# Mutating a nanobody against SdhE

The target was the FAD assembly factor SdhE from Hyphomicrobiales.

Target sequence: MTSSQANLETARKRLTWRASHRGTRELDLVVGGFVRARATAMTVGEIAELEELLELPDDLLQAWLTKSAAVPPEQDSALLQDLLSYRP

Starting nanobody, numbered sequentially along the chain: QVQLQESGGGLVQAGGSLRLSCAASGITSDILVMAWYRQTPGKQRERIAIIIIEKGAKYVDSVKGRFTISRDDAKNTMYLQMNSLIPEDTAVYYCNLKTLDGDSIEEFWGRGTQVTVSS

Backbone model:
């Protein structure tokens, strides 16, 4: 399923803004940078997955990035692992 | 306008099964996410199962292996098959839908259906 290219592009732009405005420097750089690096190539499934990821508390995302907590298997995915390994 | 209606809740003994349905009407946009949440009194609503478009289903540990989320696109209906129920599964269950509508992602909720598991 692909919506119109305009709808998909708008969704990518909104996601990119949300990812870049987390409120801490580390999250803005890593999450925002990751999304910006993939923006033009994101599928609708990746957009939806990232939208769900950004609904999680930022302190949980921070804990995963710093490896102070393990990612539960039900939250894990290839996309999340790419994010956690991203280096701005 | 999008409306979600849950059904299939009720009283069941531990070890039993229920199948919840969530019928969606008024869908005019692409569906990105279909999910089931549950809420017990005094706790925050918890997402227990999700289907993300182009991805497989995911579950929280407490229901994995016992619950199965599925969908019937022809009927715009999603399901939650709940097996091996335990009293801790007692909650109000809500279906949740997210769509891509023009320049935004829109979120919709059902009104909830009560599931009660007696010991």
């Amino acid at each position: 399923m692909t919506s119109s290219q305009a709808n998909l592009e708008t969704a990518r732009k909104r996601l990119t803004w949300r990812a870049s405005h987390r409120g801490t420097r580390e999250l803005d750089l890593v999450v925002g940078g990751f999304v910006r690096a993939r923006a033009t190539a994101m599928t609708v499934g990746e957009i939806a997955e990232l939208e769900e990821l950004l609904e999680l508390p930022d302190d949980l995302l921070q804990a995963w990035l710093t490896k102070s907590a393990a990612v539960p298997p039900e939250q894990d995915s290839a996309l999340l692992q790419d994010l956690l390994s991203y280096r701005p | 306008q999008v409306q979600l209606q849950e059904s299939g809740g009720g009283l069941v003994q531990a070890g039993g099964s229920l199948r919840l349905s969530c019928a969606a009407s008024g869908i005019t946009s692409d569906i990105l996410v279909m999910a089931w949440y549950r809420q017990t009194p005094g706790k925050q609503r918890e997402r227990i199962a999700i289907i993300i478009i182009e991805k497989g289903a995911k579950y929280v540990d407490s229901v994995k292996g016992r619950f199965t989320i599925s969908r019937d696109d022809a009927k715009n209906t999603m399901y939650l098959q709940m097996n091996s129920l335990i009293p801790e599964d007692t909650a109000v269950y809500y279906c949740n839908l997210k769509t891509l509508d023009g320049d935004s992602i829109e979120e919709f909720w059902g009104r909830g259906t009560q599931v009660t598991v007696s010991s």

All structures and binding outcomes here came from predictions of the interface, not from measurements.

## Across the three CDRs

The first mutant combined Ile50→Lys and Lys55→Asn in the nanobody's CDR2. Ile50 had packed against target Glu52, while Lys55 lay against target Gly45 and formed a salt bridge with Glu49. Predicted affinity was lower, and no reliable pose emerged. Burying a lysine or losing the bridge might each have been responsible. The starting design remained the parent.

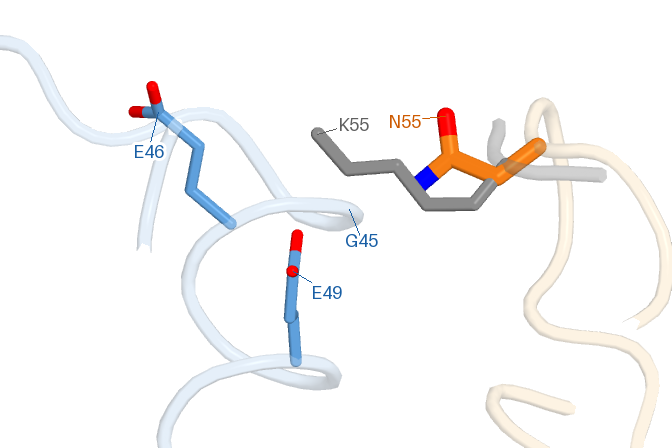
Lys55→Asn, overlaid on the parent's pose near target Gly45, Glu46 and Glu49, with the old side chain gray, the new one orange and target residues blue. Only one of the repeated predictions is pictured each time, with dashes for its possible hydrogen bonds; some don't hold up in repeat predictions, and the text doesn't count them.

Asp30→Asn neutralized a CDR1 residue that only grazed target Met1. The modelled interaction was essentially unchanged, and the parent was kept. Asn30 had no consistent partner, suggesting that this position lay too far out for its charge to matter.

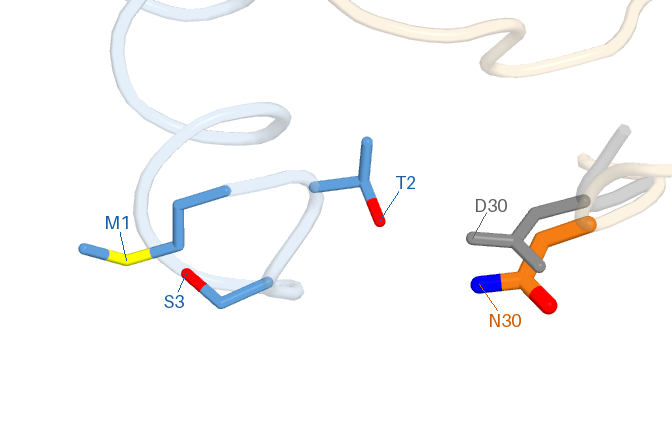
Asp30→Asn near target Met1, Thr2 and Ser3.

Lys55→Leu was paired with Lys98→Val in CDR3. These lysines had formed salt bridges with target Glu49 and Glu52, respectively. The pair was predicted to impair binding and was dropped. The mutant could not be placed with confidence, plausibly because hydrocarbon side chains offer nothing to the carboxylates of an acidic helix.

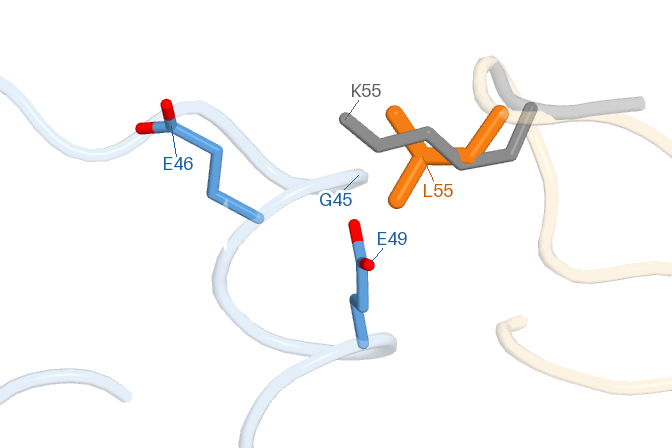
Lys55→Leu, overlaid on the parent's pose beside target Gly45, Glu46 and Glu49.

Glu107→Arg reversed the charge of a CDR3 residue with no steady target contact. This was expected to enhance affinity, and the mutant became the parent. Arg107 formed a salt bridge with target Glu55. The gain probably came from putting a long, positive side chain within reach of an acid that glutamate could only repel.

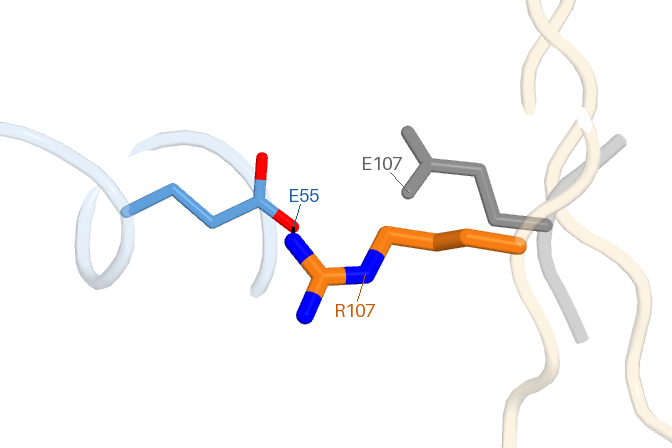
Glu107→Arg with target Glu55.

Ile53→Phe enlarged a CDR2 side chain that packed against target Val44. The modelled interaction got weaker, so Ile53 stayed. The ring rested on target Met1 instead, and neighboring Glu54 of the nanobody lost its packing on Val44 and its hydrogen bonds to Thr43 and the Gly45 backbone. New contacts from the nanobody's Leu32 and Asp103 evidently did not compensate. The bulkier residue seemed to have shifted the loop off the start of the helix.

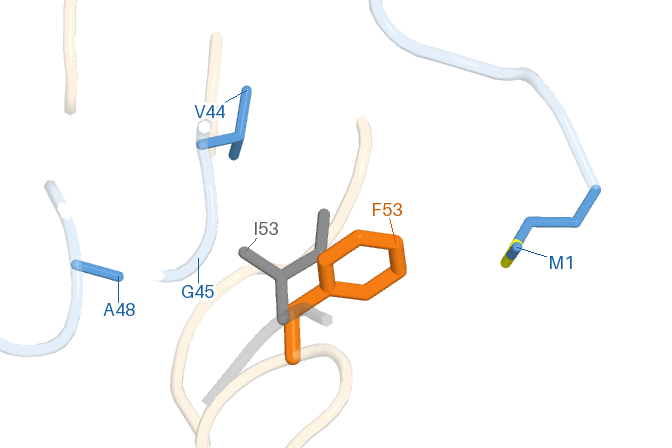
Ile53→Phe among target Met1, Val44, Gly45 and Ala48.

Lys98→Arg retained the charge at a CDR3 position that, in this parent, bridged to target Glu52 and Glu55. Predicted affinity was higher, and Arg98 was carried forward. It kept both bridges and also packed against target Glu51. Elsewhere, nanobody Leu32, Lys55 and Val60 gained packing, while Ile52 and Glu54 lost some. Arginine's broad guanidinium group may have suited the cluster of glutamates better than lysine's compact amine.

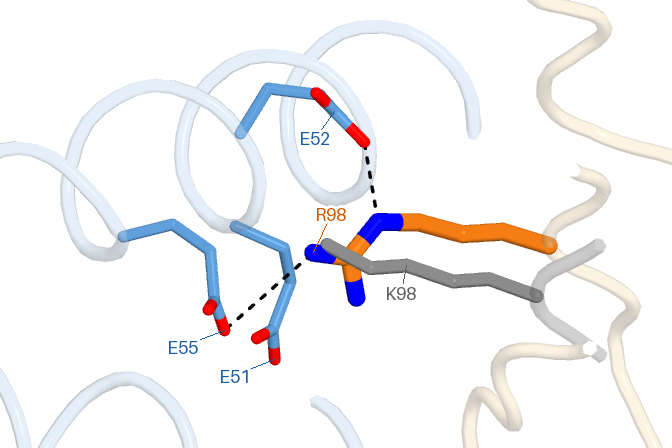
Lys98→Arg facing target Glu51, Glu52 and Glu55.

## CDR2 and its neighbors at the acidic helix

Glu54→Tyr in CDR2 came with Asp103→Gln in CDR3. Glu54 had hydrogen-bonded to target Thr43, and Asp103 had packed on Thr10 in another helix. Predicted affinity fell sharply, and the parent stood. With no dependable pose, the cause was unclear, although a bulky ring may have fitted poorly beside Thr43.

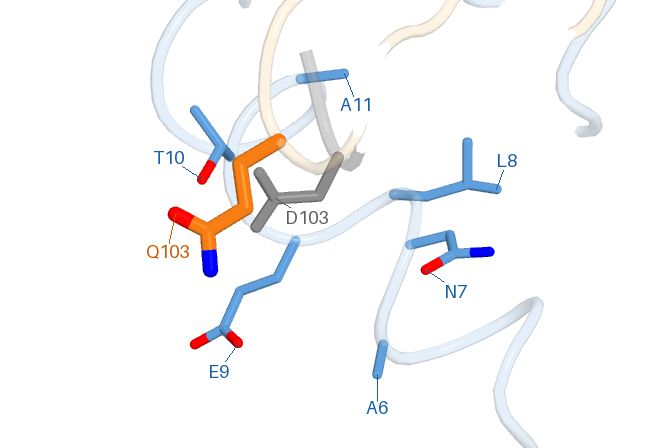
Asp103→Gln, overlaid on the parent's pose along target Ala6 to Ala11.

Lys55→Val was tested alone, replacing the lysine that packed against target Glu49 and paired with its charge. The mutation was expected to reduce affinity and was not kept. Val55 lay against target Gly45, and nanobody Ile52 and Glu54 recovered some packing, but the salt bridge was gone. Close fit apparently could not substitute for charge here.

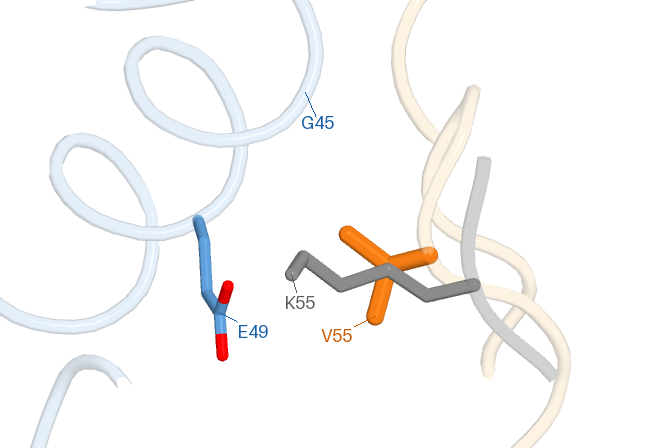
Lys55→Val beside target Gly45 and Glu49.

Lys55→Tyr put an aromatic ring in place of the same partner of target Glu49. The modelled interaction got much weaker, and Lys55 was retained. No convincing pose was found. Like asparagine, leucine and valine, tyrosine lacked the positive charge, and its rigid bulk may have added to the cost.

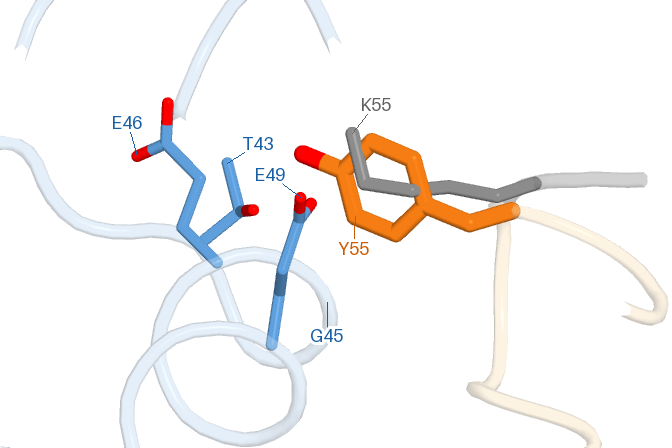
Lys55→Tyr near target Thr43, Gly45, Glu46 and Glu49.

The next mutant joined Val33→Arg in CDR1 to Arg98→His. Val33 had packed on target Glu52, while Arg98 touched Glu51 and bridged to Glu52 and Glu55. Together they were predicted to impair binding severely, and both were discarded. The pose became uncertain. Histidine, shorter and mostly neutral, was unlikely to sustain those bridges, and arginine may have crowded the space valine had filled.

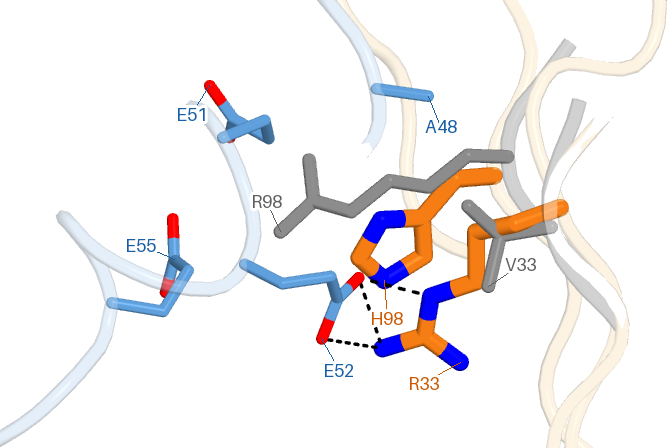
Val33→Arg and Arg98→His with target Ala48, Glu51, Glu52 and Glu55.

Lys58→Pro altered a CDR2 residue that hydrogen-bonded to the backbone of Asp76 in a target loop. A large drop in predicted affinity followed, leaving the parent in place. The mutant had no trustworthy pose. Proline cannot donate a hydrogen bond, and its ring may also have distorted the nanobody's backbone.

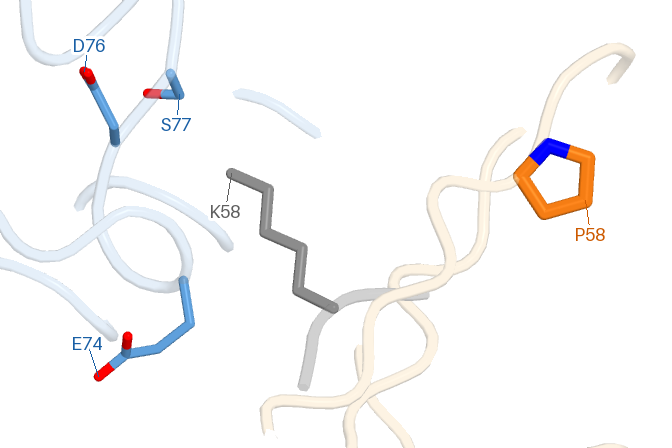
Lys58→Pro, overlaid on the parent's pose near target Glu74, Asp76 and Ser77.

Ile52→Pro in CDR2 was combined with Leu100→Val in CDR3. Ile52 had packed against target Glu49, whereas Leu100 only brushed Asn7 and Leu8. This mutant was expected to reduce affinity greatly and was set aside. It did not settle into a clear pose. A proline disturbing CDR2 was a plausible cause, but the shortened side chain at 100 could not be excluded.

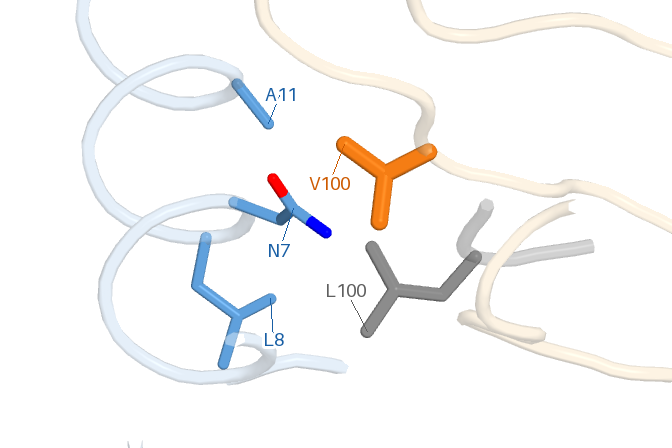
Leu100→Val near target Asn7, Leu8 and Ala11.

## CDR3 and the N-terminal helix

Asp103→Gly removed a side chain that packed on target Thr10. The modelled interaction got stronger, making this mutant the parent. Gly103 only lightly touched target Asn7, Thr10, Ala11 and Arg14. Nanobody Glu54 regained packing on Gly45, while Arg98 and Ile105 lost packing on Glu51 and Ala11, respectively. These contacts did not explain the gain, though shedding a poorly accommodated carboxylate might have.

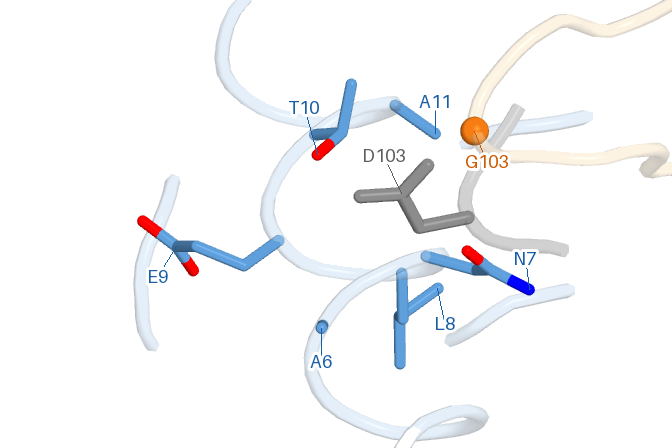
Asp103→Gly along target Ala6 to Ala11.

Val33→Tyr and Gly103→Thr then added bulk in CDR1 and CDR3. Val33 had sat against target Glu52, and Gly103 had skimmed the helix from Asn7 to Arg14. Predicted affinity was far lower, and neither mutation was kept. No credible pose remained. Both mutants that enlarged Val33 had fared badly, hinting at limited room there, but each carried a second mutation.

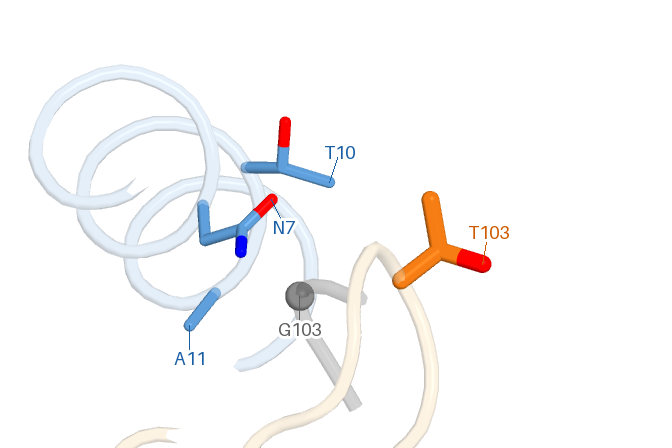
Gly103→Thr near target Asn7, Thr10 and Ala11.

Gly103→Arg, on its own, placed a long side chain at that same light contact with the target helix. It left predicted affinity about level, so the parent kept glycine. Arg103 packed on target Thr10 and made a backbone-to-backbone hydrogen bond with Ala11. Nanobody Arg98 gained contacts with Glu51, but Ser104 lost its hydrogen bond to Arg14. Since a large residue was tolerated, glycine's advantage probably lay more in removing aspartate than in being small.

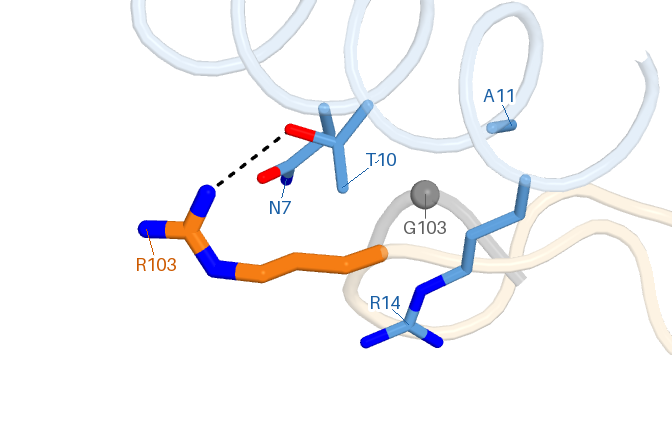
Gly103→Arg with target Asn7, Thr10, Ala11 and Arg14.

Ile105→Arg and Glu106→Asp changed adjacent CDR3 residues. Ile105 had packed against target Glu51, while Glu106 had no stable partner. The pair was predicted to improve binding and was adopted. Arg105 made no lasting contact, but Asp106 packed against target Arg14 and formed salt bridges with Arg14 and Arg18. Nanobody Arg98 added a bridge to Glu51, and Ser104 lost its bond to Arg14. The new charge pairs likely outweighed the repulsion of Asp106 by target Glu51 and of Arg98 by target Arg18, although neither mutation was tested separately.

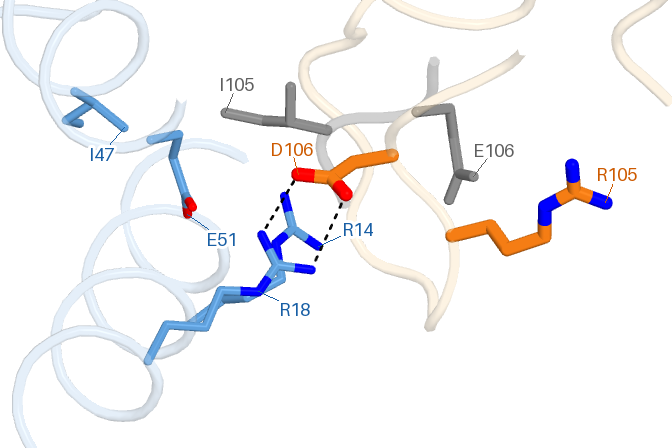
Ile105→Arg and Glu106→Asp among target Arg14, Arg18, Ile47 and Glu51.

## The whole interface

The best design carried Lys98→Arg, Asp103→Gly, Ile105→Arg, Glu106→Asp and Glu107→Arg, all in CDR3. Its interface was modelled with confidence, and its predicted affinity was far higher than that of the starting nanobody.

Final sequence: QVQLQESGGGLVQAGGSLRLSCAASGITSDILVMAWYRQTPGKQRERIAIIIIEKGAKYVDSVKGRFTISRDDAKNTMYLQMNSLIPEDTAVYYCNLRTLDGGSRDRFWGRGTQVTVSS

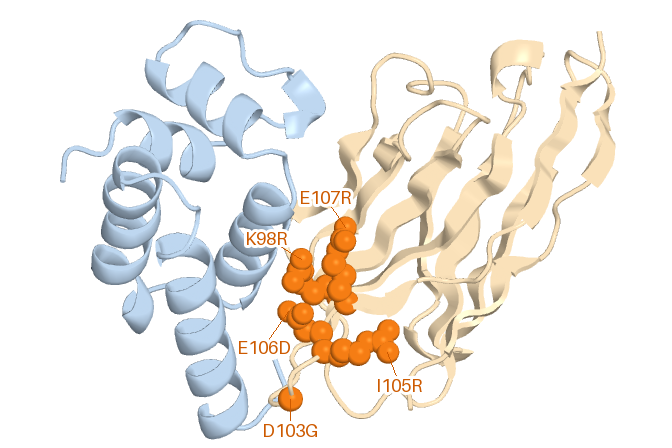
The final complex, with the target pale blue, the nanobody pale orange and the side chains that differ from the start as orange spheres.

The predictions favored long, positive side chains facing the target's acidic helix. Nanobody Lys55 paired with Glu49, framework Arg47 with Glu52, Arg107 with Glu55, and Arg98 with Glu51, Glu52 and Glu55. The target's Arg14 and Arg18 suited the opposite charge, supplied by Asp106. Nanobody Lys58 contributed a hydrogen bond to the backbone of target Asp76.

Around these polar contacts, the models favored keeping the nanobody's aliphatic residues: Leu32 on target Ala48, Val33 and Ile50 on Glu52, Ile52 on Glu49, and Ile53 on Val44. Position 103 did comparably with glycine or arginine, and glycine was preferred to aspartate.

The predictions argued against uncharged residues at 55, phenylalanine at 53 and proline at 58. Bulky residues at 33 or 54, lysine at 50, proline at 52, and valine or histidine at 98 also looked risky, though that evidence came only from paired mutations.